# Antibody substitutions against a thioesterase domain-containing protein

The antibody Fv studied here covers a patch of strands and adjoining loops on a thioesterase domain-containing protein from Alphaproteobacteria, where exposed leucines lie among charged side chains. All structures and binding outcomes below are computed, and none is measured.

Target sequence: MPSAQPDPAGPRVRASGCQQMVGFRIDLSHADGHARCHLDIGAQHLNSQDVLHGGIIAMVMDVACGNAASAYFDRQEHPPVVTVSLNTNYLAAVDRGRVTGIGRVTGGGRKLAYVNGELLHEDGTLIATATGVFKRHRLVR

Starting antibody: VH: EVQLQESGPSLVKPSQTLSLTCSVTGDSVSRGLWSWIRKFPGNKLEYMGYIDLSGYTDYHPSLKSRISITRDTSKNQYYLQLNSVTTEDTATYYCARGGAFYWGQGTSVTVSS VL: DIVLTQSPATLSVTPGDSVSLSCRASQSVGIFLHWYQQKSHESPRLLIKYASVLQSGIPSRFSGSGSGTDFTLSINSVETEDFGMYFCQQLDSYPRTFGGGTKLEIK

This is the structural model for those sequences.
């Protein structure tokens, strides 16, 4: 079920091309302050062996970790960030259902944030883990 | 391969705290998603809440003020605490992995004076 | 909260009959609907996940269909071991909710 739709009510509110193409949803509503990225697996996310593609796994975790870093730098403004590094370990294969990337900041300063990521299937399977470094931009998003 | 076993008291008095333990084998409670579900007399099921690998918890809105789910990774266990119970909390309590993909055997709890 | 309505509440059948159990959601849940069986004195077990995917170890006489709001669990040629309660559950939206169940009993 695709979750992303352009919002014609405002010129600044629109889903990115990547988000429209892949169909993930960013979720910052949790009280723990960790960032989440949800994806409902469809056929377009599978590799040639019909399991969730490693690149999609990495992207979902990158989105979750980057949003965690953005919130870390400024909870209200959520400044833009860029990925400096993301190291992933793939632990299990899945082929359907809802997955959630969870990003949490483990350390940082004014310009860099160190983030851990996990990708969790709704059946309880841990699909992948990540560690990453994200850099704050000074530009207004 | 994953096995879940509930334990705790079968009788609790009103206004007290119900405390249950789920013992897990075949998987680690430090990973994944671990739930509590209860079945009332009359076959009504309620998803009570979960704890995820990051330690985040989320609870059914009607229980939010009195429920706590915690874990002890060294014992490979996770716990339900339900405060201020009434007779309407009488149910069979199940632990589960994921959203309910694998269920424990269940433990019957009666709340009465 | 998404309400799941199961019908009928009770279904009385003879072994060998083929049956269908209905689960209707108050709003679309896509394919995020599971079916569980609970026999007397046992815990629930997952039969069908994601509306139509048979869980490993479940006999092929069980099948599921539907998407959105209307879902069906089918049992082809009911066996004596199939009598018990059947529940649907949606996992699309929080709080996750269950249907009220259908009791499958011997006629």
């Amino acid at each position: 079920m695709p979750s992303a739709q352009p919002d014609p009510a405002g010129p600044r509110v629109r889903a990115s091309g990547c988000q429209q193409m892949v169909g993930f949803r960013i979720d910052l509503s949790h009280a723990d302050g960790h960032a989440r990225c949800h994806l409902d697996i469809g056929a377009q996310h599978l590799n040639s062996q019909d399991v969730l593609h490693g690149g999609i796994i990495a992207m979902v975790m990158d989105v979750a970790c980057g949003n965690a870093a953005s919130a870390y730098f400024d909870r209200q403004e959520h400044p833009p960030v860029v990925t400096v590094s993301l190291n992933t370990n793939y632990l299990a294969a899945v082929d359907r259902g809802r997955v959630t990337g969870i990003g949490r900041v483990t350390g940082g300063g004014r310009k860099l944030a160190y983030v851990n990521g996990e990708l969790l299937h709704e059946d309880g399977t841990l699909i992948a883990t990540a560690t990453g470094v994200f850099k704050r931009h000074r530009l207004v998003r | 391969e994953v096995q879940l076993q509930e334990s705790g008291p079968s009788l609790v008095k009103p206004s007290q705290t119900l405390s249950l333990t789920c013992s897990v084998t075949g998987d680690s409670v430090s990973r994944g998603l671990w739930s509590w579900i209860r079945k009332f007399p009359g076959n009504k099921l309620e998803y009570m809440g979960y704890i995820d690998l990051s330690g985040y918890t989320d609870y059914h809105p009607s229980l939010k003020s009195r429920i706590s789910i915690t874990r002890d990774t060294s014992k490979n266990q996770y716990y339900l605490q339900l405060n201020s119970v009434t007779t309407e909390d009488t149910a069979t309590y199940y632990c589960a992995r994921g959203g309910a993909f694998y269920w424990g055997q269940g433990t019957s709890v009666t709340v009465s004076s | 909260d998404i309400v799941l309505t199961q019908s009928p509440a009770t279904l009385s059948v003879t072994p060998g009959d083929s049956v269908s159990l209905s689960c209707r959601a108050s709003q679309s849940v896509g394919i995020f609907l599971h079916w569980y069986q609970q026999k007397s004195h046992e815990s629930p077990r997952l039969l069908i996940k994601y509306a139509s995917v048979l869980q490993s170890g479940i006999p092929s006489r069980f099948s599921g269909s539907g998407s959105g709001t209307d879902f069906t669990l089918s049992i082809n040629s009911v066996e004596t071991e199939d009598f018990g309660m059947y529940f649907c559950q949606q996992l699309d939206s929080y709080p996750r909710t269950f249907g009220g169940g259908t009791k499958l009993e011997i006629k």

Numbering is sequential along each chain and follows no antibody scheme. At the start, heavy-chain L33 and L53 cover target L120, while light-chain F32 and Y50 lie against target G97 and E122. Salt bridges join heavy-chain D52 to target R36 and light-chain D92 to target R98. Each mutant is made from the best design so far and compared with it.

1. What do heavy-chain Y56→R and light-chain D92→E do together? Computed binding goes down sharply, and neither is kept. Y56, in CDR-H2, hydrogen-bonds to target H30 and rests against target D32 and R36, while D92, in CDR-L3, pairs with target R98. The mutant cannot be placed reliably. Arginine may be repelled by target R36, or the longer glutamate may fit poorly.

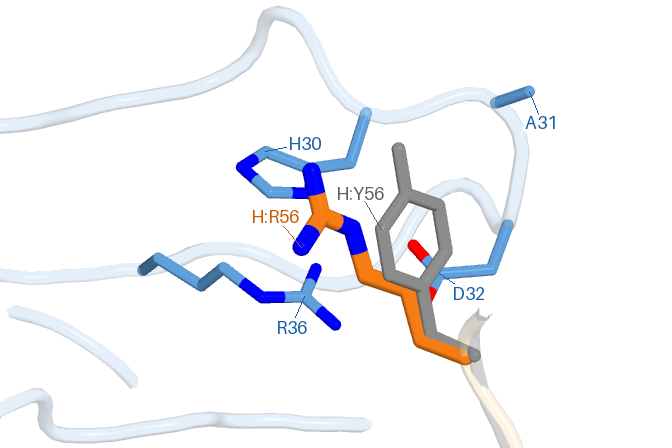
Heavy-chain Y56→R is overlaid on the earlier pose near target H30, D32 and R36, with the old side chain gray, the new orange and the target blue. Only one of the repeated predictions is pictured each time, with dashes for its possible hydrogen bonds; some don't hold up in repeat predictions, and the text doesn't count them.

2. How does the antibody fare with heavy-chain S54→T and light-chain I31→S? Predicted affinity increases, and both are carried forward. In CDR-H2, serine only grazes the target, whereas threonine packs against target I102 and R104, plausibly helped by its extra methyl group. Light-chain position 31, in CDR-L1, has no lasting contact in either form, though it may contribute indirectly.

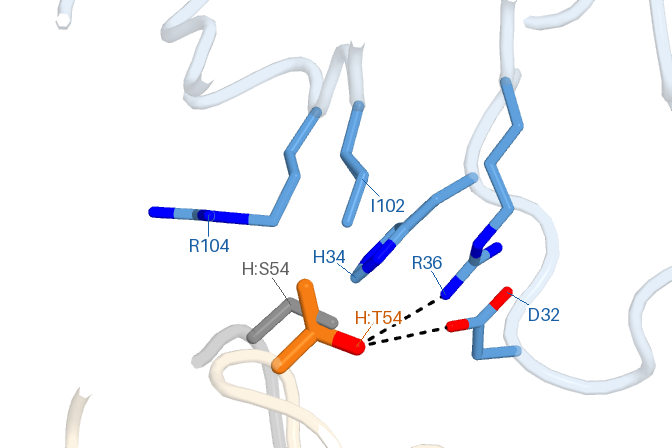
Heavy-chain S54→T appears with target R36, I102 and R104.

3. What follows from heavy-chain R97→K with light-chain Y50→L? The result is a large predicted loss, so both are dropped. R97, in CDR-H3, lies against target G124. Y50, in CDR-L2, covers target R96 and G97 and hydrogen-bonds to target E122. No dependable complex emerges for the mutant. Leucine lacks both the ring and the hydroxyl, a plausible cause, but the lysine could also matter.

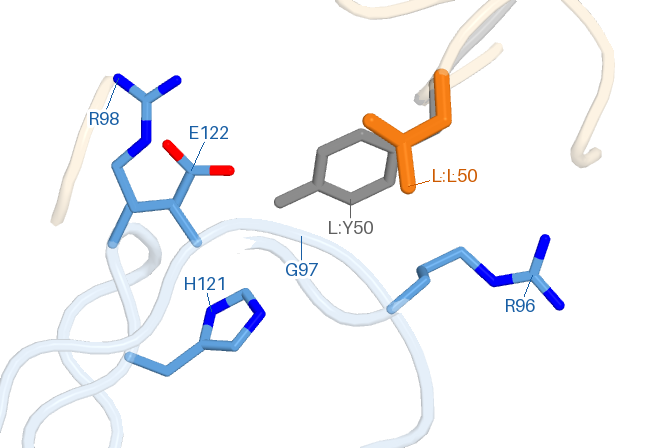
Light-chain Y50→L is overlaid on the earlier pose beside target R96, G97 and E122.

4. Do heavy-chain S28→L and S30→A make a difference? Computed binding goes up, making this the best design so far. Neither CDR-H1 position touches the target consistently before or after, so contacts do not explain the result. An effect on loop shape is one possibility.

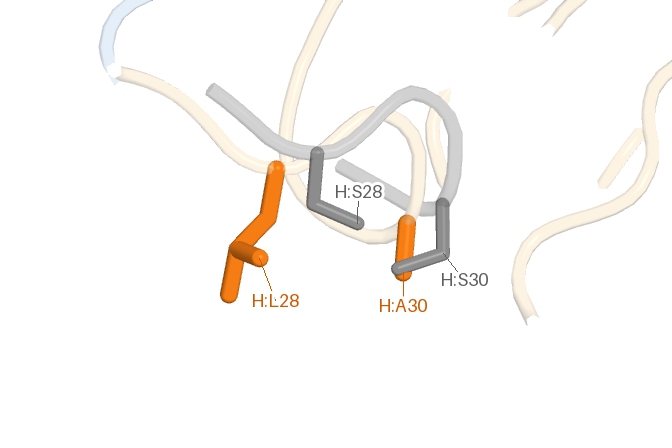
Heavy-chain S28→L and S30→A are shown, with no target residue near enough to draw.

5. What happens when heavy-chain G32→Q accompanies light-chain D92→E? Predicted affinity is far lower, and the pair is discarded. G32, in CDR-H1, skims target L120 and G124, and D92 holds target R98 through a salt bridge and a backbone hydrogen bond. The mutant's position is uncertain. Glutamine may need room that glycine does not, although D92→E has now appeared in two large predicted losses.

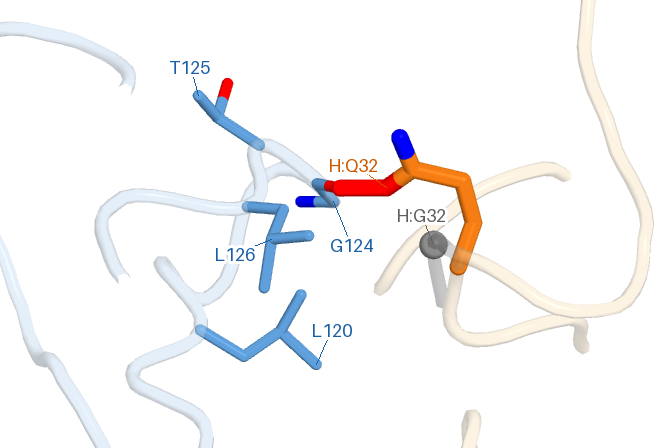
Heavy-chain G32→Q sits near target L120, G124 and L126.

6. What is the effect of heavy-chain R31→F and light-chain D92→S? They are expected to reduce affinity greatly and are not retained. R31, in CDR-H1, lies along target L126, which phenylalanine hardly reaches, suggesting that a flexible chain fits better than a rigid ring. Serine keeps the backbone hydrogen bond to target R98 but gives up the salt bridge. The cost of each substitution alone is unknown.

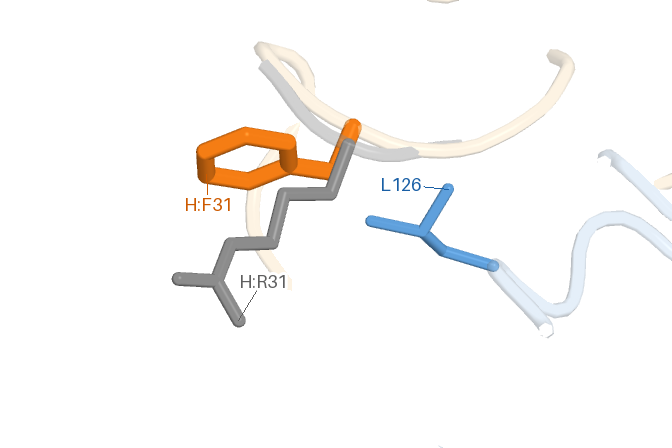
Heavy-chain R31→F is drawn beside target L126.

7. How do heavy-chain G32→F and T54→V perform? Predicted affinity decreases steeply, and the best design so far stands. Beforehand, G32 sits lightly against target L120 and G124, and T54 contacts target I102. Afterward, there is no trustworthy placement. Valine is about the size of threonine, so crowding by phenylalanine seems the likelier cause, though the missing hydroxyl may count.

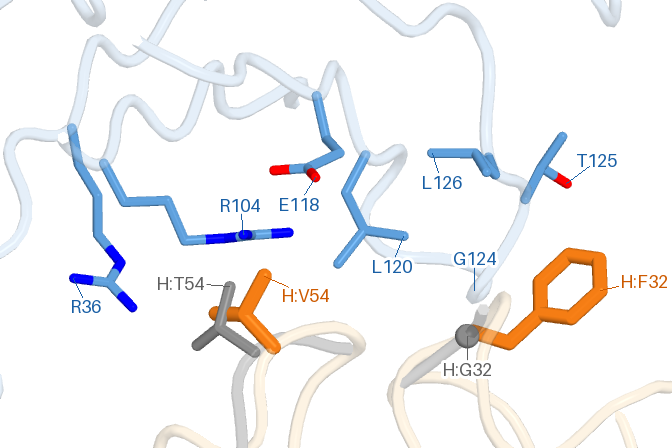
Heavy-chain G32→F and T54→V are overlaid on the earlier pose near target R104, L120 and G124.

8. What comes of light-chain D92→N and R96→P, both in CDR-L3? They bring a predicted gain and are kept. Asparagine preserves the backbone hydrogen bond to target R98 without the salt bridge, so that charge pair is dispensable here. Position 96 makes no steady contact as either residue. Elsewhere, heavy-chain L33 and Y50 now meet target M1, and light-chain Y94 meets target P2. Proline may reshape the loop to admit the target's N-terminus, but neither substitution is tested alone.

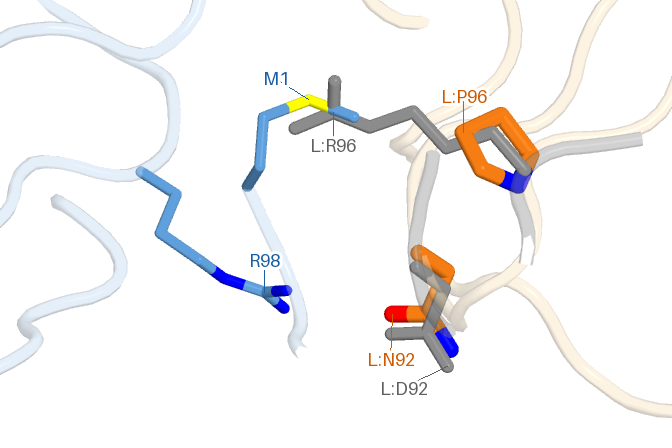
Light-chain D92→N and R96→P appear with target M1 and R98.

9. Where do heavy-chain R31→K and light-chain L91→S lead? Computed binding is essentially unchanged, and they are not adopted. Lysine rests on target L126 as arginine does. In CDR-L3, serine replaces leucine's glancing contacts with a hydrogen bond to target E122 and a backbone hydrogen bond to target R98. However, heavy-chain L33 trades target M1 and L120 for E122, and light-chain Y94 leaves target P2. The new bonds and lost packing may cancel.

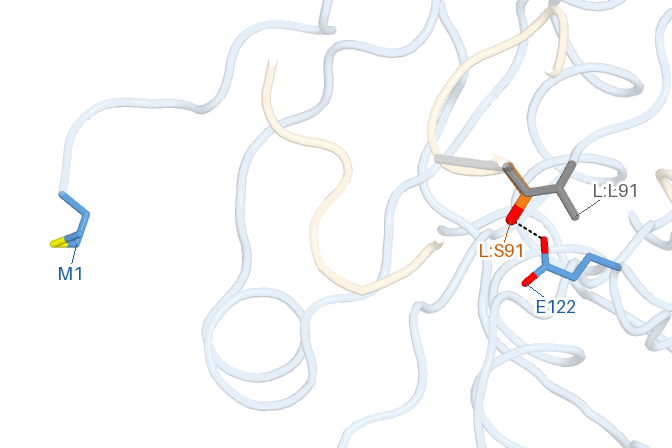
Light-chain L91→S is shown with target M1 and E122.

10. How does heavy-chain Y56→V combine with light-chain N92→T? Predicted affinity is much lower, so neither stays. Y56 spans target H30 and D32, and the N92 backbone bonds to target R98. The mutant has no reliable binding arrangement. Valine is probably too short to replace the ring, and branched threonine could disturb the backbone.

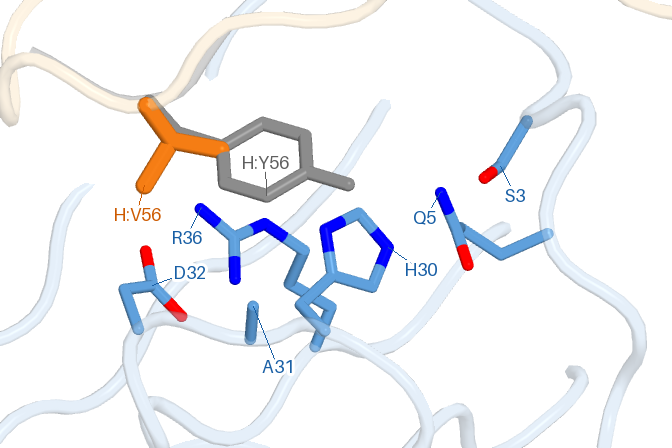
Heavy-chain Y56→V is overlaid on the earlier pose near target H30, D32 and R36.

11. What about heavy-chain G32→F with light-chain Y94→E? Computed binding goes far down, and the mutant is set aside. Its contacts cannot be assigned with confidence. Phenylalanine again adds bulk where glycine brushes target L120 and G124. Glutamate puts a charge in place of the CDR-L3 ring covering target M1 and P2, both largely nonpolar. Either could be responsible.

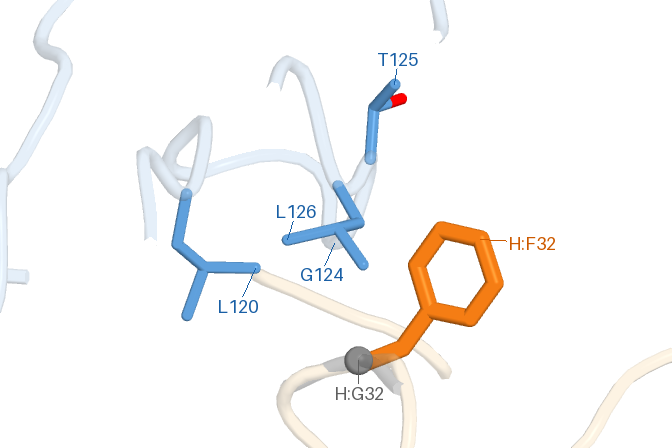
Heavy-chain G32→F is overlaid on the earlier pose beside target L120, G124 and L126.

12. What changes with heavy-chain G32→V and light-chain V53→F? A large predicted loss rules the pair out. The new valine packs against target G124, which glycine only brushes, while heavy-chain R97 loses its contact there. In CDR-L2, position 53 touches target R96 as either residue. This suggests that even a modest side chain at position 32 displaces a neighbor, although V53→F may share the blame.

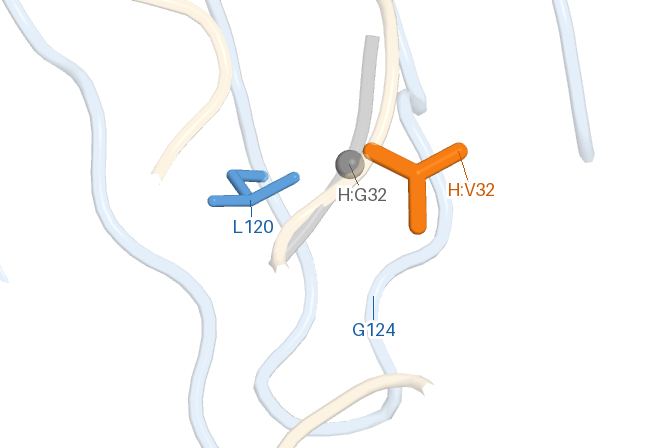
Heavy-chain G32→V appears next to target L120 and G124.

13. How does the design respond to heavy-chain G98→N and light-chain Y94→F? Predicted affinity decreases greatly, and both are left behind. G98, in CDR-H3, skims the target loop from E122 to G124, while Y94 covers target M1 and P2. The mutant finds no convincing orientation. Since phenylalanine keeps the ring, crowding or backbone strain from asparagine is the more natural inference.

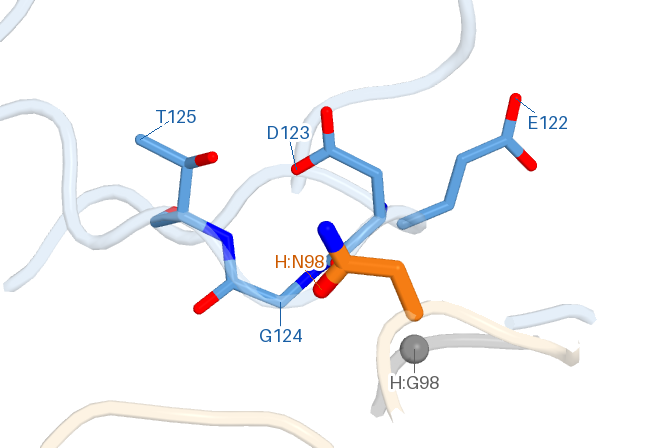
Heavy-chain G98→N is overlaid on the earlier pose near target E122, D123 and G124.

14. What do heavy-chain D58→F and F101→R yield? They are expected to reduce affinity sharply and are rejected. D58, in CDR-H2, only grazes target Q5, while F101, in CDR-H3, lies against target E122 and D123. Arginine might seem suited to those acids, yet no reliable complex is predicted. The ring's shape may matter more than charge, or the added bulk at position 58 may interfere.

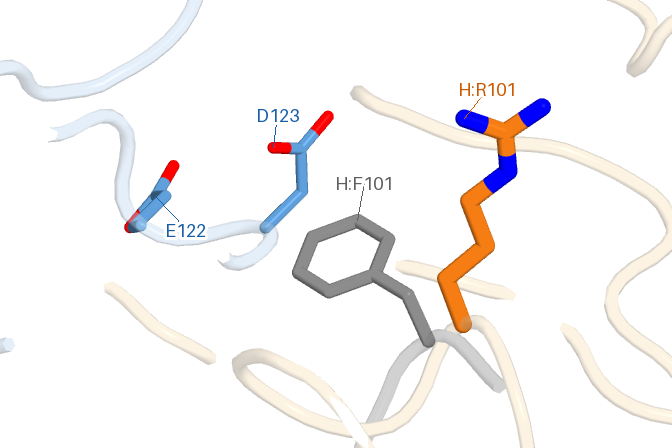
Heavy-chain F101→R is overlaid on the earlier pose beside target E122 and D123.

15. What results from heavy-chain G32→T and D52→Q? Computed binding goes down steeply, so neither is taken forward. The mutant's placement is unresolved. Threonine adds a branched side chain where glycine just reaches target L120 and G124, and neutral glutamine cannot reproduce the CDR-H2 salt bridge to target R36. Both are plausible costs.

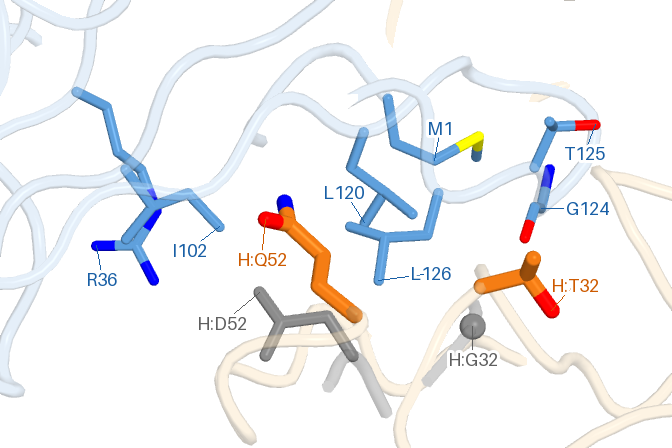
Heavy-chain G32→T and D52→Q are overlaid on the earlier pose near target R36, L120 and G124.

16. How do heavy-chain L33→V and Y50→F compare with the residues they replace? Predicted affinity is lower, and they are not kept. In CDR-H1, valine retains target L120 and picks up G124 but misses M1. In CDR-H2, phenylalanine loses tyrosine's contact with target M1, and light-chain Y94 also releases target P2. A looser hold on the N-terminus may explain the decline.

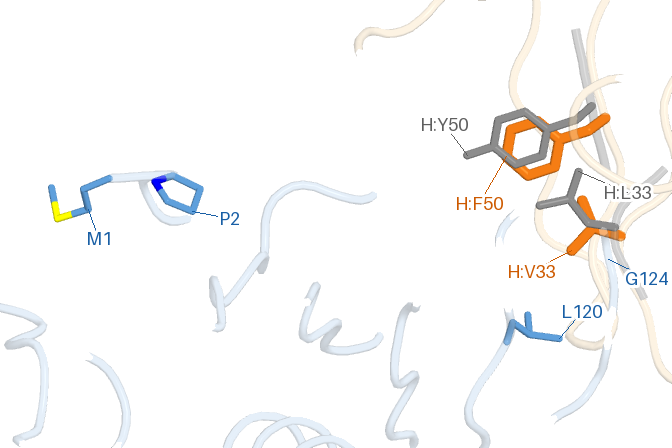
Heavy-chain L33→V and Y50→F appear with target M1, P2, L120 and G124.

The best design overall is mutant 8, with predicted affinity far higher than at the start. It carries heavy-chain S28→L, S30→A and S54→T, and light-chain I31→S, D92→N and R96→P.

Final antibody: VH: EVQLQESGPSLVKPSQTLSLTCSVTGDLVARGLWSWIRKFPGNKLEYMGYIDLTGYTDYHPSLKSRISITRDTSKNQYYLQLNSVTTEDTATYYCARGGAFYWGQGTSVTVSS VL: DIVLTQSPATLSVTPGDSVSLSCRASQSVGSFLHWYQQKSHESPRLLIKYASVLQSGIPSRFSGSGSGTDFTLSINSVETEDFGMYFCQQLNSYPPTFGGGTKLEIK

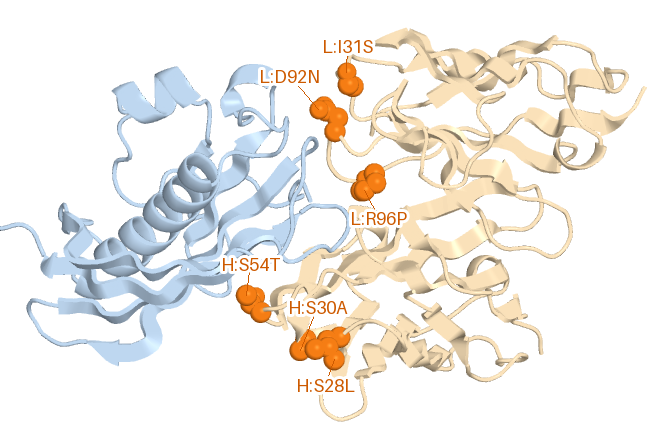
The final complex shows the target in pale blue and the antibody in pale orange, with side chains that differ from the start as orange spheres.

The predictions favor a binder that surrounds the target's E122–G124 loop with the rings of heavy-chain F101 and light-chain F32 and Y50, supported by heavy-chain R97 and a backbone hydrogen bond from heavy-chain G99. Elsewhere on the heavy chain, they favor leucines at 33 and 53 over target L120, aspartate at 52 facing target R36, threonine at 54 on target I102, tyrosine at 56 over target H30 and D32, and a long, flexible arginine or lysine at 31 along target L126. Heavy-chain L33 and Y50 and light-chain Y94 cover the target's N-terminus. Light-chain position 92 bonds to target R98 through its backbone and can be a neutral asparagine.

Because the substitutions come in pairs, these individual preferences remain inferences. The most consistent warning is against replacing heavy-chain G32, since every mutant that does so shows a large predicted loss. With less evidence, the predictions also discourage enlarging heavy-chain G98, removing interface rings, or placing glutamate at light-chain position 92.